Scientist: The target is a bacterial YlxR domain-containing protein: MLRKKQVTKNWNKNRSESLSTVKKIPQRQCVGCQQMKSKKEMIRVLHTAENEFILDPTGKKSGRGAYICPDAECLNKAIKNKGLERSFKQAIPKEVYENLQKELAEIENR

The starting antibody Fv is: VH: QVQLVQSGAEVKKPGASVKVSCKAFGYTFTRYRIHWVRQAPGQGLEWVGWINPRSGNTNYAQKFQGRVTMTRDTSISTAYMELSRLRSDDTAVYYCARLSPVLLALDIWGQGTMVTVSS VL: DIQMTQSPSSVSASVGDRVTIACRASESIMIYLNWYQQRPGKAPQLLIYAASKLQSGVPSRFSGSGSGTDFTLTINSLQPEDFATYYCQQPFVSPKTFGGGTKLEIK

The predicted pose of the binder on its target:
């Protein structure tokens, strides 16, 4: 997949471009709700080299990732719309989804 | 002990608004979404929406869009649901309930607030 | 929106009977199906979550099963306190829709 945009396409922002030499914070699309948000506001779902699917709240771990809002609804929407399977180009077993849901609930309770 | 305590019964005329409160006790208010569910006399449960007390974000059932507003005051651990432009078919008991994110279920319910809309 | 269809709408049964209540979702909700019990004049109470897991304090005569779209609640050996209305609900995605309810009445 051609993915050249680590930074959201904020080039068409006439309202406040002159305010800053500050670099724009990278944006990603939530695979659940489809909204573009800052990476800082999101949690990465990671497919590891060991063929595991885990949540990566820091964004620092190695592996291919997809982004969701840190919200059970967005994970469930991503399951329902097959967004994670499209992002990772493979089927994801129900048990993996159930574990991701448990991990997310534990992160929210912290 | 963990509980949700709601404001008292209300009698309103068509066209008015009502604001129901839901005060949380015994747990960290901002960690759990509050759902609102209503029940017309002799009828089933109808989901109205939720509020996330931490962020203030809301989600409303389509039939209430434009008429319902859910808010909260985290300093007093209280959620609110306001329903405007009342009509007689809004007559119902309105419940608040806490969503447990671990269970993904409404594990604690308020006692309900009867709202009667009559001319 | 995910529609939840509950059947039957009412059941008449005796103490000691076994009752089964069905709930069907219009699309898959995986295992995310909750059951609530509502006694007359009271708020609903959580009975079962995740299709089959009993909430704390719920007697073992209650059980739930199912996944995907088809779910059941079973009450073995009915007790007098079990005569109530039962609701299923999907908590999977908003709107978090309820079934129409099943009223369980004493014969």
């Amino acid at each position: 997949m051609l993915r050249k945009k680590q930074v959201t396409k904020n080039w068409n922002k006439n309202r406040s471009e002159s305010l800053s030499t500050v670099k724009k914070i990278p944006q990603r699309q939530c695979v659940g709700c489809q909204q573009m948000k800052s990476k800082k506001e999101m949690i990465r779902v990671l497919h590891t080299a060991e063929n595991e699917f885990i949540l990566d709240p820091t964004g620092k771990k190695s592996g291919r990732g997809a982004y969701i809002c840190p919200d059970a609804e967005c994970l469930n929407k991503a399951i329902k719309n097959k967004g994670l399977e499209r992002s990772f180009k493979q089927a994801i077993p129900k048990e993996v989804y159930e574990n991701l849901q448990k991990e997310l609930a534990e992160i929210e309770n912290r | 002990q963990v509980q949700l305590v709601q404001s008292g019964a209300e009698v309103k005329k068509p066209g008015a608004s009502v604001k129901v409160s839901c005060k949380a006790f015994g747990y960290t208010f901002t960690r759990y979404r509050i759902h609102w569910v209503r029940q017309a006399p002799g009828q089933g449960l109808e989901w109205v929406g939720w509020i996330n007390p931490r962020s203030g974000n809301t989600n409303y059932a389509q039939k209430f869009q434009g008429r319902v507003t859910m808010t909260r005051d985290t300093s007093i651990s209280t959620a609110y649901m306001e329903l405007s432009r009342l009509r007689s078919d809004d007559t119902a008991v309105y419940y608040c309930a806490r969503l447990s994110p671990v269970l993904l279920a409404l594990d604690i319910w308020g006692q309900g607030t009867m709202v009667t809309v009559s001319s | 929106d995910i529609q939840m269809t509950q059947s039957p709408s009412s059941v008449s049964a005796s103490v000691g009977d076994r009752v089964t209540i069905a709930c069907r979702a219009s699309e898959s909700i995986m295992i995310y199906l909750n059951w609530y019990q509502q006694r007359p004049g009271k708020a609903p109470q959580l009975l079962i979550y995740a299709a089959s897991k009993l909430q704390s304090g719920v007697p073992s005569r209650f059980s739930g099963s199912g996944s995907g779209t088809d779910f059941t609640l079973t009450i073995n050996s009915l007790q007098p306190e079990d005569f109530a209305t039962y609701y299923c609900q999907q908590p999977f995605v908003s709107p978090k829709t309820f079934g129409g309810g099943t009223k369980l009445e004493i014969k």

Colleague: All the structures and binding effects we discuss are predicted by computation, not measured.

Scientist: Numbering each chain sequentially, what does S to N at light position 94, in CDR-L3, do?

Colleague: That mutant is far inferior by the score. Light S94 hydrogen bonds to target E73 through both backbone and side chain, whereas with asparagine the antibody cannot be placed reliably. The arrangement may depend on a short side chain bearing a hydroxyl.

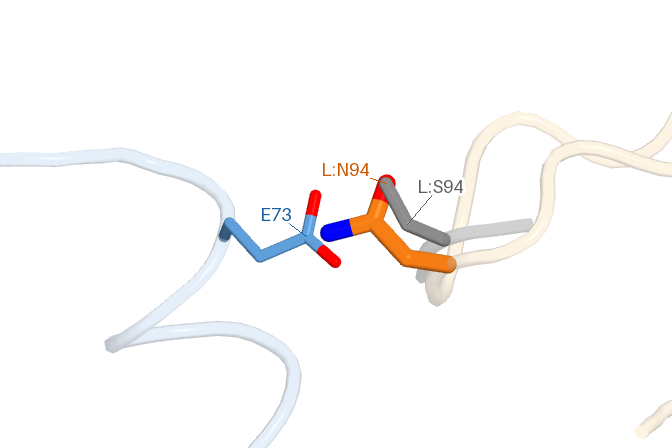
Light S to N at position 94 near target E73, overlaid on the parent pose, with the old side chain gray, the new one orange and the target blue. The close-ups each come from a single predicted structure, whose polar contacts are dashed; a bond that most other predictions lack is treated as absent in the text.

Scientist: And R to T at heavy position 31, in CDR-H1?

Colleague: By the score, it is inferior by a wide margin. Heavy R31 hydrogen bonds to the backbone of target R110, and the threonine mutant has no dependable binding mode. Arginine's reach or charge may matter, though that particular bond need not be the reason.

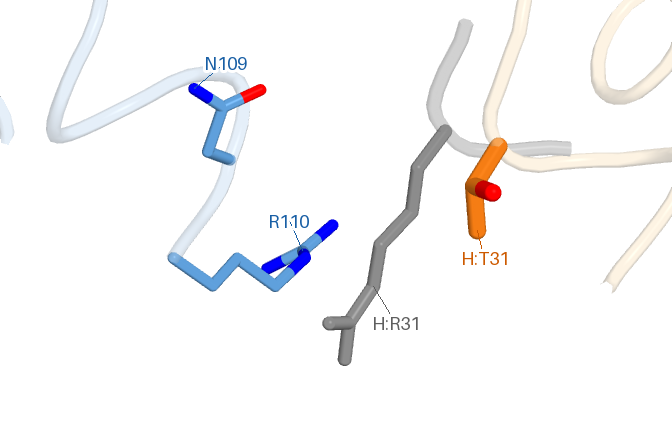
Heavy R to T at position 31, with target N109 and R110.

Scientist: What about I to K at light position 31, in CDR-L1?

Colleague: This one is superior by the score and becomes the parent sequence. The isoleucine only grazes target E98, and the lysine finds no lasting partner. Elsewhere, light E27 gains packing against target K80, while heavy R31 loses its bond to target R110. The contacts give no clear explanation, but a polar residue may suit this peripheral spot.

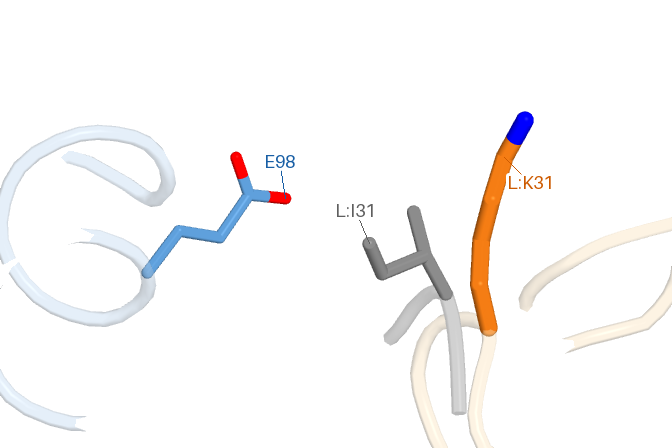
Light I to K at position 31, with target E98.

Scientist: How does F to G at light position 92, in CDR-L3, fare?

Colleague: It is much inferior to the parent sequence by the score. Light F92 rests against target N76 and I79 and makes a backbone hydrogen bond to N76. With glycine, no convincing complex forms, plausibly because the ring's packing is gone and the loop is more flexible.

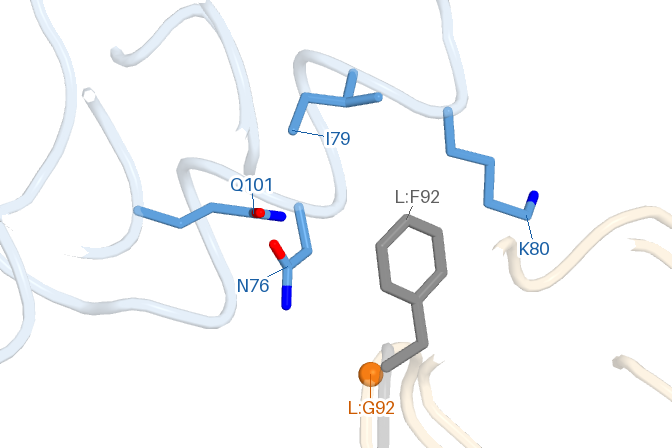
Light F to G at position 92, overlaid on the parent pose, with target N76, I79, K80 and Q101.

Scientist: What happens with R to F at heavy position 33, in CDR-H1?

Colleague: The score marks it as far inferior. In the parent sequence, heavy R33 forms salt bridges with target D71 and E108, while the mutant's placement is uncertain. I infer that these acidic residues favor a positive partner, which phenylalanine cannot supply.

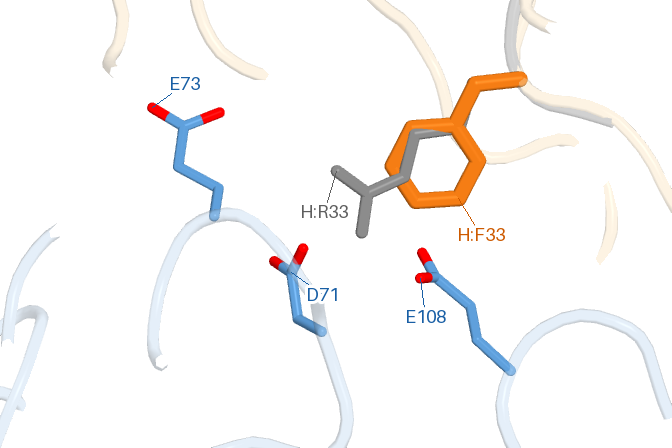
Heavy R to F at position 33, overlaid on the parent pose, with target D71, E73 and E108.

Scientist: Suppose the light chain takes F to N at position 92 and V to K at position 93.

Colleague: Together they are greatly inferior by the score, and the predicted complex is unreliable. Beside light F92, light V93 normally nestles against target N76, K77 and K80. Asparagine removes the ring, and lysine could bring positive charge close to the target's lysines. Either mutation, or both, could be responsible.

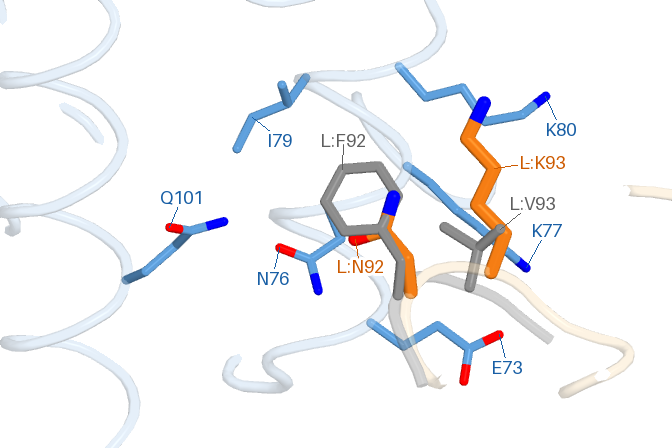
Light F to N at position 92 and V to K at position 93, overlaid on the parent pose, with target N76, K77, I79 and K80.

Scientist: And S to R at light position 94?

Colleague: Far inferior by the score. Serine's hydrogen bonds to target E73 give way to a complex with no well-defined arrangement. Arginine might look attractive beside a glutamate, but fit seems to matter more here than opposite charge.

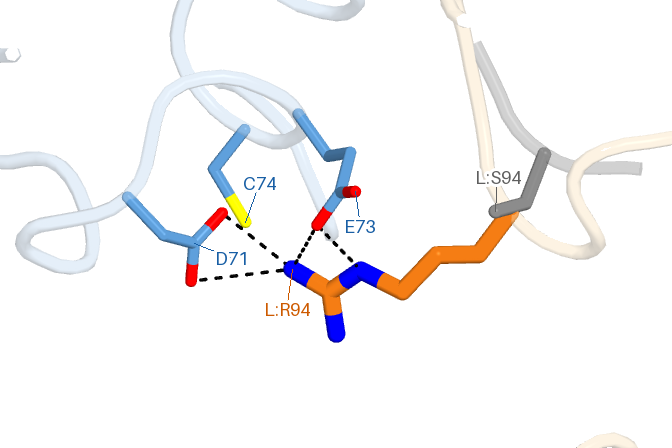
Light S to R at position 94, with target D71, E73 and C74.

Scientist: What does L to F at heavy position 104, in CDR-H3, give?

Colleague: It is about level by the score, so leucine stays. Heavy L104 just brushes target N76, whereas phenylalanine lies against target A72. Meanwhile, light E27 loses its packing on target K80, so the gain and loss may offset each other.

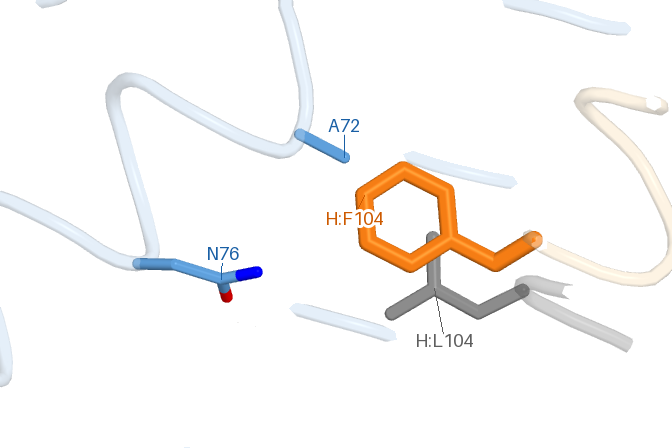
Heavy L to F at position 104, with target A72 and N76.

Scientist: How about M to L at light position 30, in CDR-L1?

Colleague: That mutation leaves the design far inferior by the score. Light M30 packs against target I79, and the leucine version cannot be positioned with confidence. Both are hydrophobic, so perhaps the flexible, unbranched methionine fits where a branched side chain cannot.

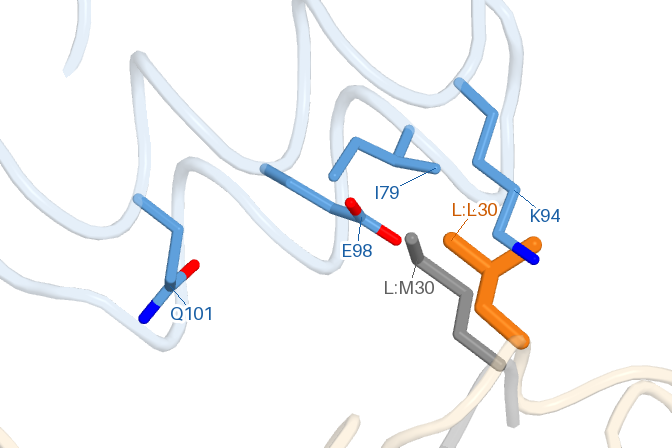
Light M to L at position 30, with target I79, K94, E98 and Q101.

Scientist: And K to F at light position 96, in CDR-L3?

Colleague: The mutant is superior by the score and is now the parent sequence. A salt bridge from light K96 to target E73 is replaced by packing against the same glutamate. Partly burying a lysine costs favorable interactions with water, and this salt bridge may not repay that cost.

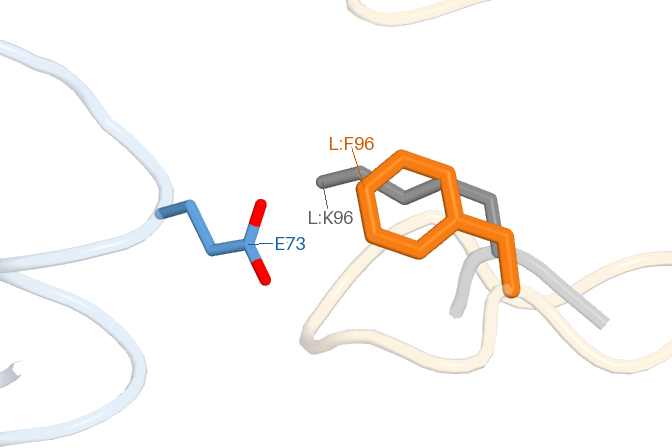
Light K to F at position 96, with target E73.

Scientist: What if the heavy chain takes W to R at position 50, in CDR-H2, and P to Y at position 101, in CDR-H3?

Colleague: By the score, the pair is much inferior. Heavy W50 and P101 have only glancing contact with target E73 and E108, respectively, yet the mutant has no trustworthy placement. They might help shape the antibody's loops, but their effects cannot be separated.

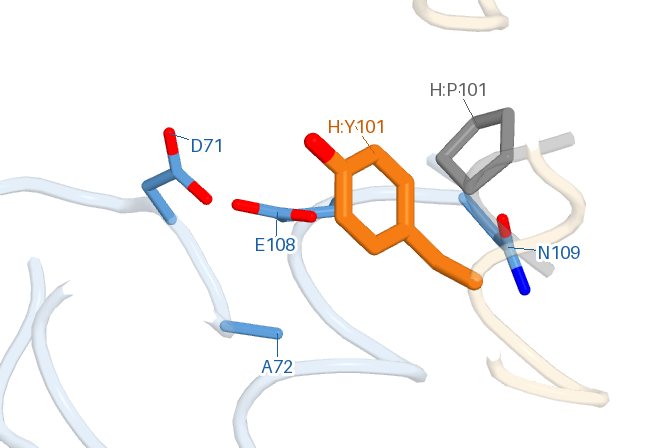
Heavy P to Y at position 101, with target D71, A72, E108 and N109.

Scientist: What comes of K to L at light position 31?

Colleague: It is inferior by the score, so lysine remains. In the current parent sequence, light K31 skims target Q101. Leucine makes no persistent contact, although heavy W50 gains a hydrogen bond to target E73. With both isoleucine and leucine trailing lysine, the position seems to prefer polarity or positive charge.

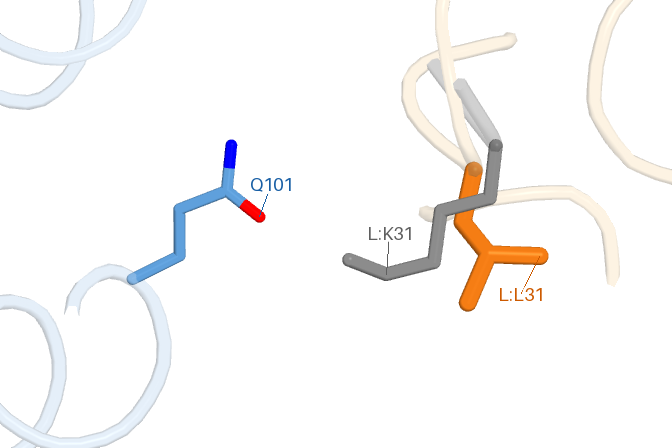
Light K to L at position 31, with target Q101.

Scientist: And F to H at light position 92?

Colleague: That is inferior by the score, and by a lot. Light F92 provides packing and a backbone hydrogen bond at target N76, while histidine leaves the binding mode unresolved. A smaller, more polar ring apparently cannot replace phenylalanine's hydrophobic surface.

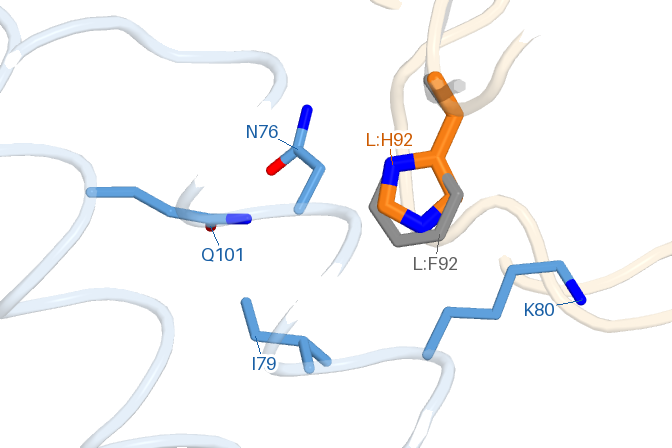
Light F to H at position 92, overlaid on the parent pose, with target N76, I79, K80 and Q101.

Scientist: Consider V to I at light position 93 with S to Y at light position 94.

Colleague: The combination is far inferior by the score and yields no reliable complex. The valine sits against target N76, K77 and K80, and the serine bonds to target E73. Both replacements are larger, so crowding is plausible. The other mutations at light 94 cast suspicion on tyrosine, but isoleucine's own effect is unknown.

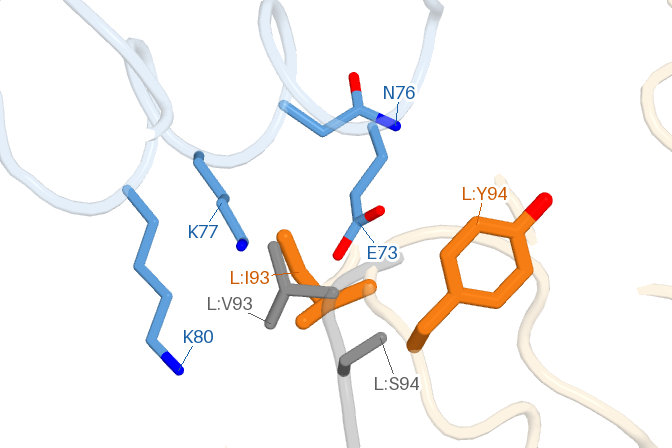
Light V to I at position 93 and S to Y at position 94, with target E73, N76, K77 and K80.

Scientist: How does F to R at light position 92 compare?

Colleague: It comes out greatly inferior by the score. Phenylalanine lies against target N76, whereas arginine gives no credible placement. Its charge probably suits neither the hydrophobic target I79 nor the positive target K80 nearby.

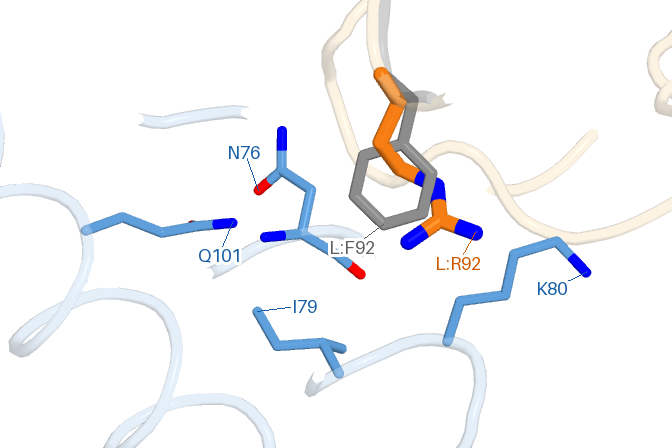
Light F to R at position 92, overlaid on the parent pose, with target N76, I79, K80 and Q101.

Scientist: What about R to H at heavy position 33?

Colleague: Histidine is inferior by the score. Heavy R33 now forms salt bridges with target D71 and E73, and histidine holds no stable contact with the target. Being shorter and mostly neutral, it is presumably a poor partner for this acidic patch.

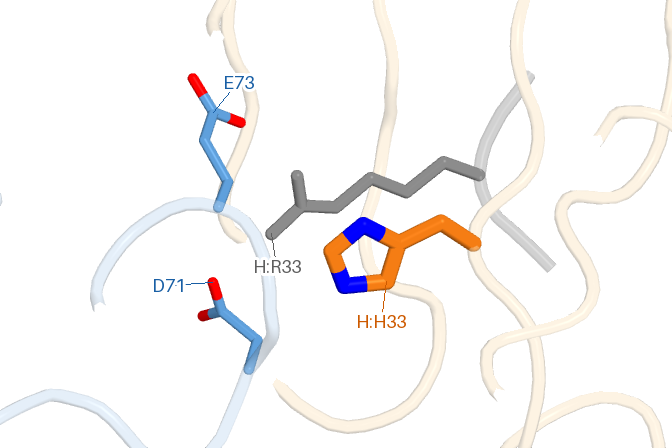
Heavy R to H at position 33, with target D71 and E73.

Scientist: And F to Q at light position 96?

Colleague: The two are roughly equivalent by the score, and phenylalanine is kept. Its packing against target E73 dwindles to a faint touch with glutamine. That suggests the earlier gain here owes more to removing lysine than to adding a ring.

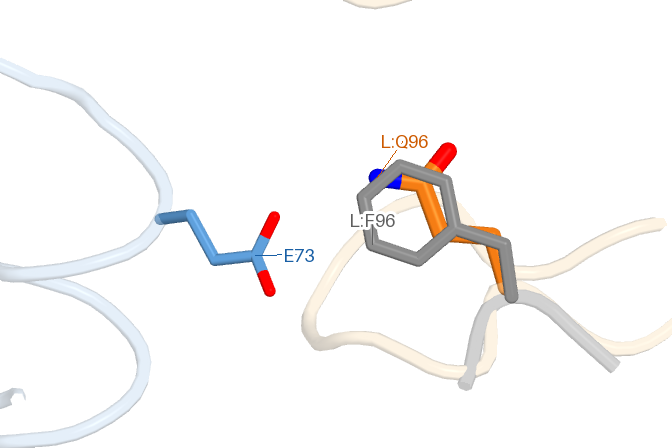
Light F to Q at position 96, with target E73.

Scientist: What happens with R to K at heavy position 33 plus P to S at light position 91, in CDR-L3?

Colleague: This mutant is far superior by the score, and both mutations enter the parent sequence. Heavy K33 keeps the salt bridge to target D71 but not the one to E73. Light S91, like the proline, only grazes target N76. Elsewhere, heavy W50 gains a hydrogen bond to target E73, and light F92 gains packing against target I79 and K80. A shorter cation or a less constrained loop might let the surfaces settle together, but neither mutation can be credited alone.

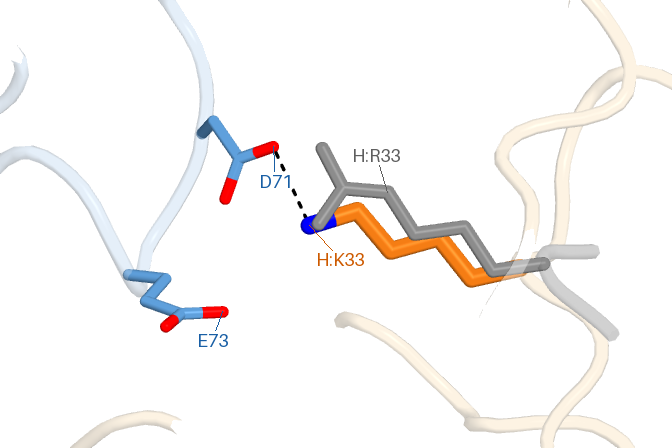
Heavy R to K at position 33, with target D71 and E73.

Scientist: Which design is best overall?

Colleague: The one carrying heavy K33 with light K31, S91 and F96. It is far superior to the start by the score, and its interface is predicted with confidence. Its sequence is: VH: QVQLVQSGAEVKKPGASVKVSCKAFGYTFTRYKIHWVRQAPGQGLEWVGWINPRSGNTNYAQKFQGRVTMTRDTSISTAYMELSRLRSDDTAVYYCARLSPVLLALDIWGQGTMVTVSS VL: DIQMTQSPSSVSASVGDRVTIACRASESIMKYLNWYQQRPGKAPQLLIYAASKLQSGVPSRFSGSGSGTDFTLTINSLQPEDFATYYCQQSFVSPFTFGGGTKLEIK

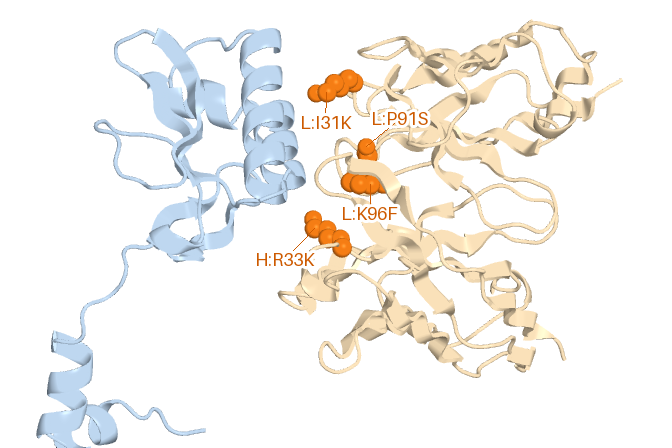
The whole final complex, with the target pale blue, the antibody pale orange and side chains that differ from the start as orange spheres.

Scientist: So what does this target want from a binder?

Colleague: The predictions favor close hydrophobic packing on its helical surface. Light F92 covers target N76, I79 and K80, light V93 meets target N76, K77 and K80, and light M30 lies against target I79 and Q101. Heavy V102 and L104 add packing on target N109 and A72, respectively.

Around that, they favor well-fitted polar partners: a positive side chain at heavy 33 for target D71 in its loop, and the small light S94, along with heavy W50, for target E73. Light E27 pairs with target K80 and light Y32 hydrogen bonds to target Q101, though no mutant tests either. Lysine is preferred at light 31, and a neutral residue at light 96. Light S91 is supported only in company with heavy K33.

The predictions argue against enlarging light 94, putting a small or polar residue at light 92, using leucine at light 30 or 31, removing the positive side chain at heavy 31 or 33, and replacing heavy W50 and P101 together with arginine and tyrosine.